# Designing an antibody against a heavy-metal-associated domain

The starting design is an antibody Fv, modelled against a heavy-metal-associated domain-containing protein. Every structure and outcome here is computed, and none has been measured in a laboratory.

Target: MKKKFKLEDLDCANCAAKMEDAIKKIPGVNDASVSFMTQKMSIDAEDAKFDEIMKEVVAVCAKVEPDCKILF

Starting design: VH: QVQLQQPGAELVKPGASVKLSCKASGYTFISYFMNWVKQRPGQGLEWIGNIYPYFALTHYNEKFKNKATLTVDTSSSTAYMQLSSLTSDDSAVYYCANVIHFRYYWGQGTLVTVSA VL: DIVMTQAAPSVPVTPGESVSISCRSSKSLVDASGYSQLYWFLQRPGQSPQLLIYRASNRDSGVPDRFSGSGSGTAFTLRISRVEAEDVGVYYCLQNLGLRLTFGAGTKLELK

Folding the sequences together gives this model.
Amino acid sequence: MKKKFKLEDLDCANCAAKMEDAIKKIPGVNDASVSFMTQKMSIDAEDAKFDEIMKEVVAVCAKVEPDCKILF
Amino acid sequence: QVQLQQPGAELVKPGASVKLSCKASGYTFISYFMNWVKQRPGQGLEWIGNIYPYFALTHYNEKFKNKATLTVDTSSSTAYMQLSSLTSDDSAVYYCANVIHFRYYWGQGTLVTVSA
Amino acid sequence: DIVMTQAAPSVPVTPGESVSISCRSSKSLVDASGYSQLYWFLQRPGQSPQLLIYRASNRDSGVPDRFSGSGSGTAFTLRISRVEAEDVGVYYCLQNLGLRLTFGAGTKLELK
């Protein structure tokens, strides 16, 4: 399953790259992209575990860049 | 204008439970952690825990793991904290607080008084 | 957990003086953007905490410019120039790195 999300207050391209790398390390994530320019992220992960993985994505992003929010 | 609205006071008996509310407005409630903070009279601020409303995902300070339970009602944009097995040590002001666009907002606090 | 230390429990001051309040963290508070996730609050008697400084050095809207924050990483200072009577209260630092918040114990500003 691949879903896109709007982001709020993503401050720089390097921050986006760090978030993307951290998300890609979450077990069950097939691919991820985080774009500073568009203020969006895309997550491709296993359908059955998608909500569980998104809980971890929220936690990981809050640790890497506390000011950036994922808009659901 | 972000607002966090809390009732002013609760008078409760030892051994009972109380459920405190924090009604949020002025922002996208489900996308921000809500924090709860305890302050005993004349003392400092202690973080109790937080909840991410979209997933009801909670994190607790270990000191409060068996005292506090955090929940939300997303349809009313309201966060709740239940305090169980109340003692005089639970008499305090309890705040909800969050950070939105780099700034912290605080509720007015609810004074909980545990009295026989 | 990240431990926040405000070494001075109180600071006496004469109106018109300048004072500094210190806060230290047990770990670096620098996030991926290079900002220090450190906040300063003033709590006046009977009130909820009021935000003064966010991200270590940025004043919140409406905060007088006699308040300034400095420092990064693990050591932070709140400076109050020309202290006024309305500045009396307890000053708290807060770290906002990650999911779990911690506060300093507070520093009470008292008029001499």
């Amino acid at each position: 399953m691949k879903k896109k999300f709007k982001l709020e207050d993503l401050d720089c391209a390097n921050c986006a790259a760090k978030m993307e790398d951290a998300i890609k390390k979450i077990p069950g994530v097939n691919d991820a992209s985080v774009s500073f320019m568009t203020q969006k992220m895309s997550i491709d992960a296993e359908d059955a575990k998608f909500d569980e993985i998104m809980k971890e994505v929220v936690a990981v992003c809050a640790k890497v860049e506390p000011d950036c929010k994922i808009l659901f | 204008q972000v607002q966090l609205q809390q009732p002013g006071a609760e008078l409760v008996k030892p051994g009972a439970s109380v459920k405190l509310s924090c009604k949020a407005s002025g922002y996208t409630f489900i996308s921000y952690f809500m924090n709860w903070v305890k302050q005993r009279p004349g003392q400092g601020l202690e973080w109790i825990g937080n909840i991410y409303p979209y997933f009801a995902l909670t994190h607790y300070n270990e000191k409060f793991k068996n005292k506090a339970t955090l929940t939300v009602d997303t349809s009313s944009s309201t966060a709740y904290m239940q305090l169980s097995s109340l003692t005089s040590d639970d008499s305090a002001v309890y705040y909800c607080a969050n950070v939105i666009h780099f700034r912290y907002y605080w509720g007015q606090g609810t004074l909980v008084t545990v009295s026989a | 957990d990240i431990v926040m230390t405000q070494a001075a429990p109180s600071v006496p001051v004469t109106p018109g003086e300048s004072v500094s309040i210190s806060c230290r963290s047990s770990k670096s508070l620098v996030d991926a953007s290079g900002y220090s996730q450190l906040y300063w609050f003033l709590q006046r008697p009977g009130q909820s905490p009021q935000l003064l400084i966010y991200r270590a050095s940025n004043r919140d809207s409406g905060v007088p410019d006699r308040f300034s924050g400095s420092g990064s990483g693990t050591a932070f200072t709140l400076r109050i120039s020309r202290v006024e009577a309305e500045d009396v209260g307890v000053y708290y630092c807060l770290q906002n790195l990650g999911l779990r918040l911690t506060f300093g114990a507070g520093t009470k500003l008292e008029l001499k």

Residues are numbered sequentially along each chain, rather than by an antibody convention. Heavy-chain Phe33, Tyr52, Tyr54 and Phe55 cover a largely nonpolar target patch formed by helical Met54 and Val58 and terminal Phe72. Heavy-chain His101 and Phe102 meet acidic target loops, where light-chain Arg55 forms salt bridges with Asp11 and Asp67. Light-chain Leu99 rests against the target helix at Ala59, Ala62 and Lys63.

Each step tests one or more swaps on the incumbent, the best design so far.

## 1. Heavy-chain Y54D/F102N and light-chain R55Y

This combination is predicted to be severely damaging, and the incumbent stays. The variant has no reliable pose, so only the old contacts offer clues. It removes the rings that lay against the target's Phe72, Asp9 and Asp67, along with the arginine's salt bridges. Any of these losses could matter.

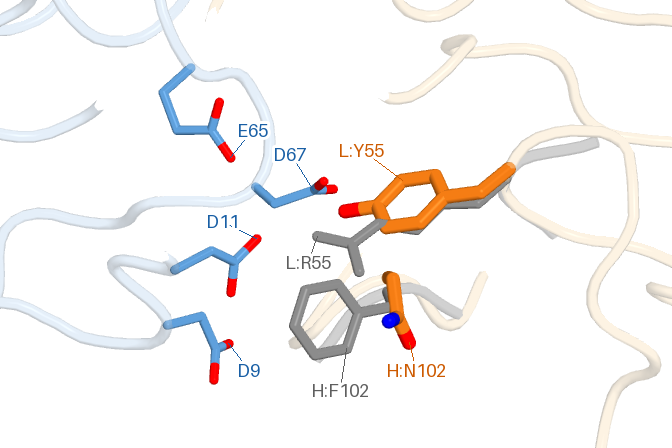
Light-chain R55Y and heavy-chain F102N, laid onto the earlier pose near target Asp9, Asp11, Glu65 and Asp67, with old side chains gray, new ones orange and target residues blue. Dashes in these pictures mark polar contacts in a single prediction; the text counts only contacts that most of the models share.

## 2. Heavy-chain F102Y

Computed binding goes up, and this variant becomes the incumbent. Tyrosine keeps the CDR-H3 ring against the target's Asp9 and Asp67, and adds packing and a hydrogen bond with Asp11. Its hydroxyl can donate to a carboxylate, which probably explains the gain. Light-chain Arg55 also picks up a salt bridge with target Glu65.

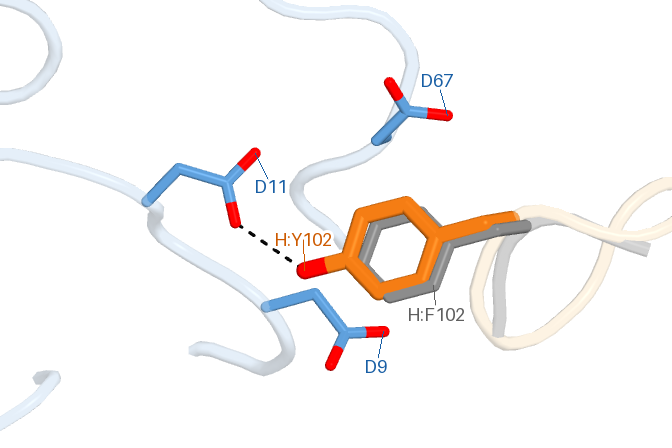
Heavy-chain F102Y beside target Asp9, Asp11 and Asp67.

## 3. Heavy-chain S31D

The swap is expected to hurt badly and is discarded. In CDR-H1, Ser31 touches the target's Leu71 and hydrogen-bonds to the backbone of Phe72. With aspartate, no dependable pose emerges. A negative charge may be costly so close to a nonpolar side chain and backbone oxygens.

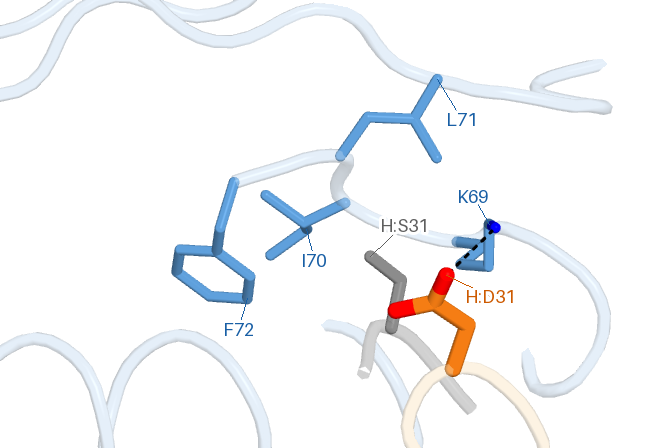
Heavy-chain S31D beside target Lys69, Ile70, Leu71 and Phe72.

## 4. Heavy-chain Y102N and light-chain D31E

The pair is predicted to bind more weakly, so the incumbent stands. Heavy-chain Asn102 still touches the target's Asp67 but loses Asp9 and the hydrogen bond to Asp11. Light-chain Glu31 keeps a negative charge near target Glu65 and Asp67 and brings it close to Asp11 too. Lost packing and added repulsion are both plausible causes.

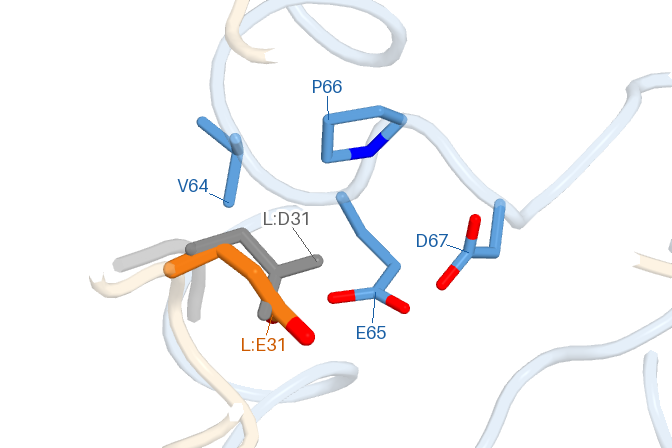
Light-chain D31E beside target Val64, Glu65, Pro66 and Asp67.

## 5. Light-chain G98K

Computed binding goes down, and the glycine is kept. This CDR-L3 residue only grazes the target's Ala62, Lys63 and Pro66. Lysine finds no lasting partner, while neighbouring light-chain Leu99 loses its contacts with target Ala59 and Lys63. Glycine may permit a loop shape that seats the leucine.

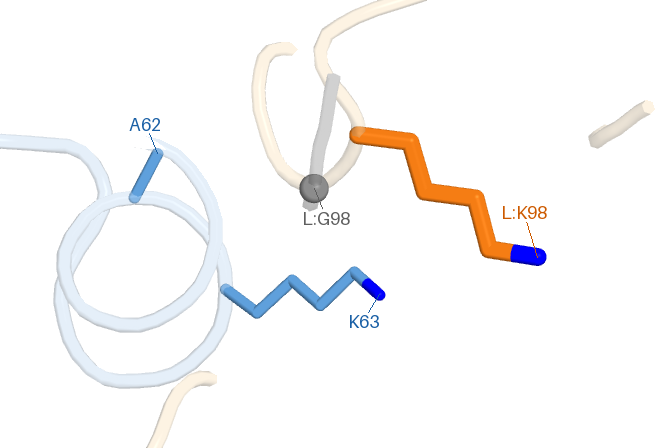
Light-chain G98K beside target Ala62 and Lys63.

## 6. Light-chain Y39T

This swap is expected to hurt and is not retained. Tyr39 merely brushes the target's Asp67, and threonine makes no consistent contact, although light-chain Tyr35 gains one with target Asp11. The contacts do not explain the decline. Perhaps the ring supports nearby binder residues.

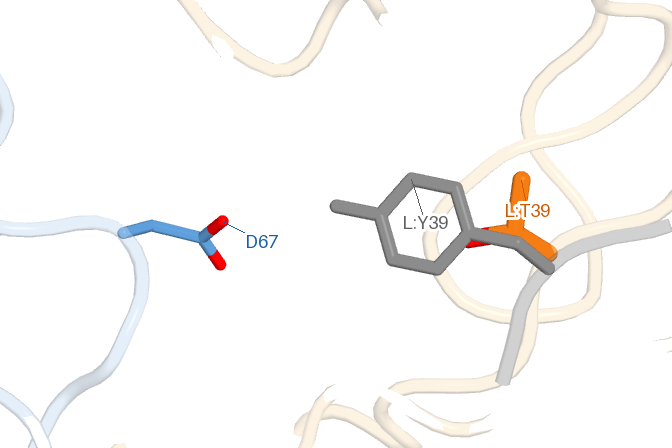
Light-chain Y39T near target Asp67.

## 7. Heavy-chain Y32F/Y54N and light-chain S33A

Together these are predicted to be highly damaging, leaving the incumbent in place. No convincing pose is found. The heavy-chain swaps remove the hydroxyl that bonds to the target's Glu8 and the ring that lies against Phe72. Light-chain Ser33 bonds to target Glu65 through its backbone, which alanine could in principle also do. The effects cannot be separated.

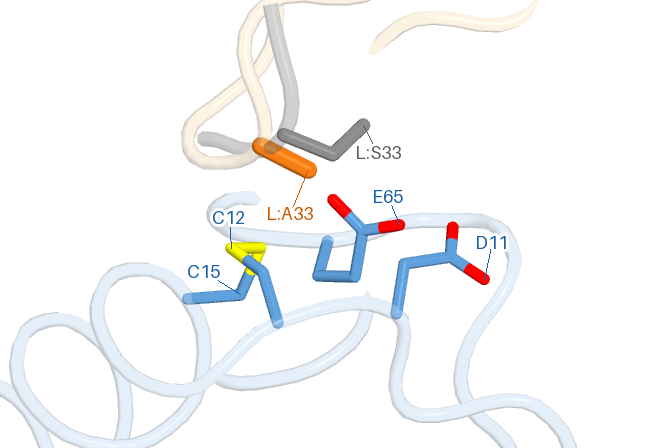
Light-chain S33A, laid onto the earlier pose near target Asp11, Cys12, Cys15 and Glu65.

## 8. Heavy-chain Y52F and light-chain Y39F

This variant is predicted to bind more tightly and becomes the incumbent. Heavy-chain Phe52 gives up a hydrogen bond to the backbone of target Ile70 but stays against Val58 and Phe72, nonpolar surroundings that plausibly suit it. Heavy-chain Leu57 now reaches target Lys55. Light-chain Phe39 has no persistent target contact but preserves the ring that threonine lacked. Neither swap can be credited alone.

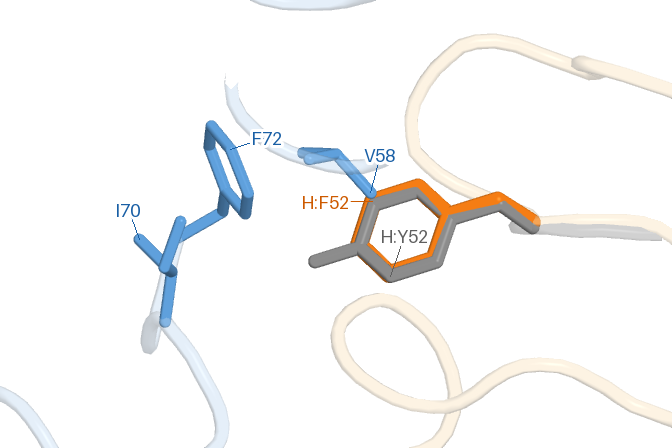
Heavy-chain Y52F beside target Val58, Ile70 and Phe72.

## 9. Heavy-chain H101Y and light-chain R55Y

Computed binding falls sharply, and both swaps are dropped. Heavy-chain His101 lies against the target's Glu8 and hydrogen-bonds to Asp9, while light-chain Arg55 pairs with Asp11, Glu65 and Asp67. The variant cannot be placed with confidence. As in step 1, losing a positive charge among these acids is a likely contributor, though not an isolated one.

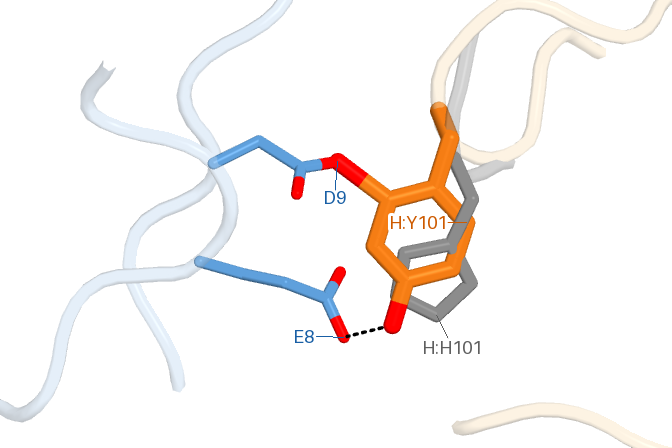
Heavy-chain H101Y beside target Glu8 and Asp9.

## 10. Heavy-chain S31N and light-chain A32D/Q37R

The set is predicted to be damaging, and the incumbent remains. Heavy-chain Asn31 preserves the serine's contacts. Light-chain Asp32 forms a salt bridge with the target's Lys18 but loses its packing and backbone hydrogen bond with Val64. Light-chain Arg37 turns a hydrogen bond with target Asp67 into a salt bridge. Elsewhere, heavy-chain Ile30 leaves target Phe72, and light-chain Asp31 leaves Pro66. The new charge pairs may not repay the cost of shedding water and shifting the fit.

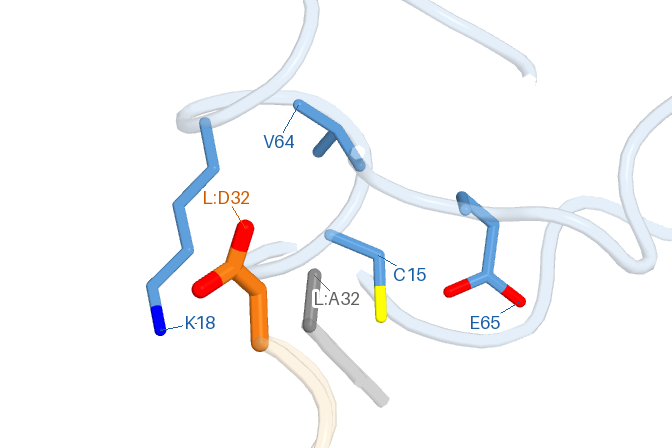
Light-chain A32D beside target Cys15, Lys18, Val64 and Glu65.

## 11. Heavy-chain F55L and light-chain S33D/L99F

These swaps are expected to hurt greatly and are set aside. With no trustworthy pose, the cause is open. Heavy-chain Leu55 offers less surface than the ring that spanned the target's Asp51, Met54, Lys55 and Phe72. Light-chain Asp33 puts an acid beside target Glu65, and light-chain Phe99 may crowd the target helix at Ala59 and Lys63.

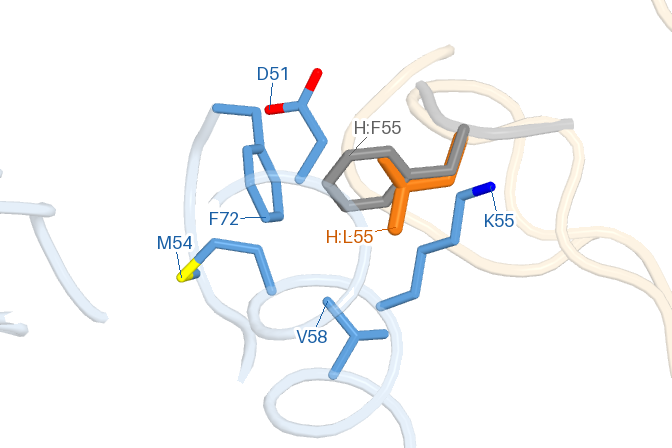
Heavy-chain F55L, laid onto the earlier pose near target Asp51, Met54, Lys55, Val58 and Phe72.

## 12. Heavy-chain Y102D

The variant is predicted to bind far more weakly, so tyrosine stays. Aspartate loses the ring's packing and the hydrogen bond to the target's Asp11, and places a negative charge near Asp9 and Asp67. Light-chain Arg55 also loses its bridge to target Glu65. Together with steps 2 and 4, this suggests that the site prefers a neutral ring bearing a hydrogen-bond donor.

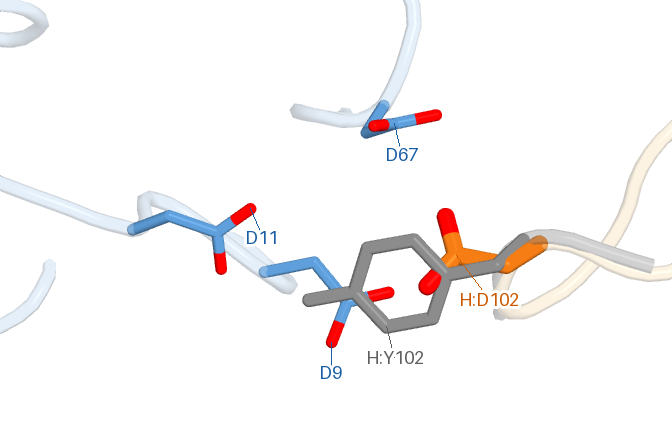
Heavy-chain Y102D beside target Asp9, Asp11 and Asp67.

## 13. Heavy-chain F52L/L57A and light-chain R55T

Computed binding drops steeply, and the incumbent is unchanged. The heavy-chain swaps shrink side chains that meet the target's Val58, Phe72 and Lys55, and the light-chain swap removes the arginine's salt bridges. No pose is reliable enough to show which loss matters most.

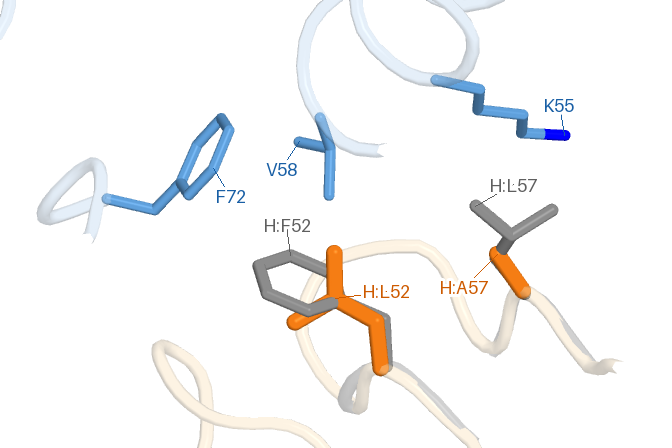
Heavy-chain F52L/L57A, laid onto the earlier pose near target Lys55, Val58 and Phe72.

## 14. Heavy-chain S31N and light-chain D31Y/L97E

The combination is predicted to be advantageous and becomes the incumbent. Light-chain Tyr31 replaces an acid that sat near the target's Glu65 and Asp67, and it packs against Val64 as well as Pro66. Relieved repulsion and better packing are an attractive explanation, but the swap is not tested alone. Heavy-chain Asn31 again keeps the serine's contacts, and light-chain Glu97 only skims the target.

Heavy-chain Phe33 and Phe55 gain contacts with target Ala62 and Val58, respectively. Light-chain Ala32 and Ser33 lose their backbone hydrogen bonds to target Val64 and Glu65, so those bonds appear dispensable here.

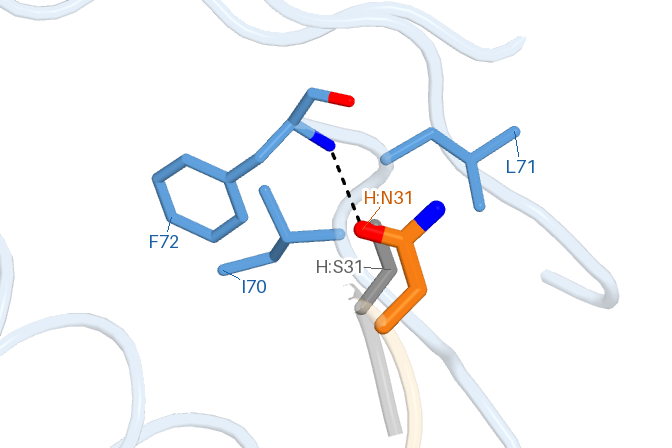
Heavy-chain S31N beside target Ile70, Leu71 and Phe72.

## 15. Heavy-chain F55Y/V99L and light-chain E97G

These swaps are predicted to be tolerated, with about the same result, so the incumbent is kept. Heavy-chain Tyr55 retains the ring's contacts and adds the target's Asp51. Heavy-chain Leu99 makes only glancing contact, and light-chain Gly97 makes none that lasts. Light-chain Ala32 gains a backbone hydrogen bond to target Asn14, while light-chain Tyr31 loses Val64 and heavy-chain Phe33 loses Ala62. Gains and losses may cancel.

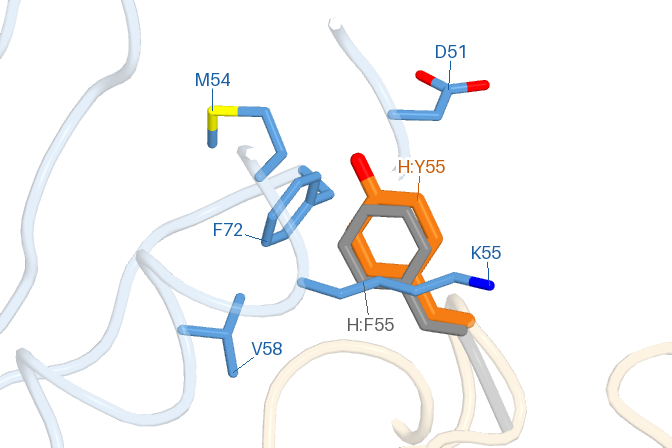
Heavy-chain F55Y beside target Asp51, Met54, Lys55, Val58 and Phe72.

## The final design

The best design comes from step 14 and carries heavy-chain S31N/Y52F/F102Y and light-chain D31Y/Y39F/L97E. It is predicted to bind far more tightly than the start, with a confidently modelled interface.

Final design: VH: QVQLQQPGAELVKPGASVKLSCKASGYTFINYFMNWVKQRPGQGLEWIGNIFPYFALTHYNEKFKNKATLTVDTSSSTAYMQLSSLTSDDSAVYYCANVIHYRYYWGQGTLVTVSA VL: DIVMTQAAPSVPVTPGESVSISCRSSKSLVYASGYSQLFWFLQRPGQSPQLLIYRASNRDSGVPDRFSGSGSGTAFTLRISRVEAEDVGVYYCLQNEGLRLTFGAGTKLELK

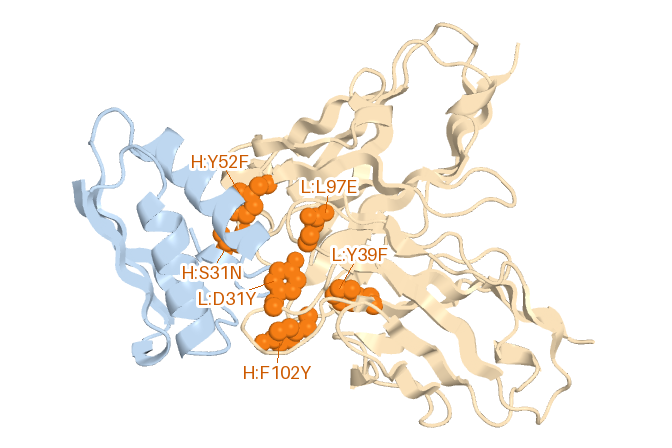
The whole final complex, with the target pale blue, the binder pale orange and side chains that differ from the start shown as orange spheres.

## What this target wants from a binder

Against the target's acidic loops, the predictions favor hydrogen-bond donors and a well-placed positive charge. The clearest case is tyrosine at heavy-chain 102. Heavy-chain Tyr32 and His101 and light-chain Gln37 and Arg55 also serve this surface, though none is varied alone.

Over the target's Met54, Val58 and Phe72, the favored designs keep aromatic rings at heavy-chain 33, 52, 54 and 55. They also have a small, neutral polar residue at heavy-chain 31, a tyrosine at light-chain 31 against target Val64 and Pro66, and a leucine at light-chain 99 against the helix. Light-chain 39 appears to want a ring and light-chain 98 a glycine, despite scant target contact.

The predictions argue against aspartate at heavy-chain 31 or 102 and, less directly, against shrinking the contacting rings, replacing light-chain Arg55 or adding salt bridges at the expense of the existing fit.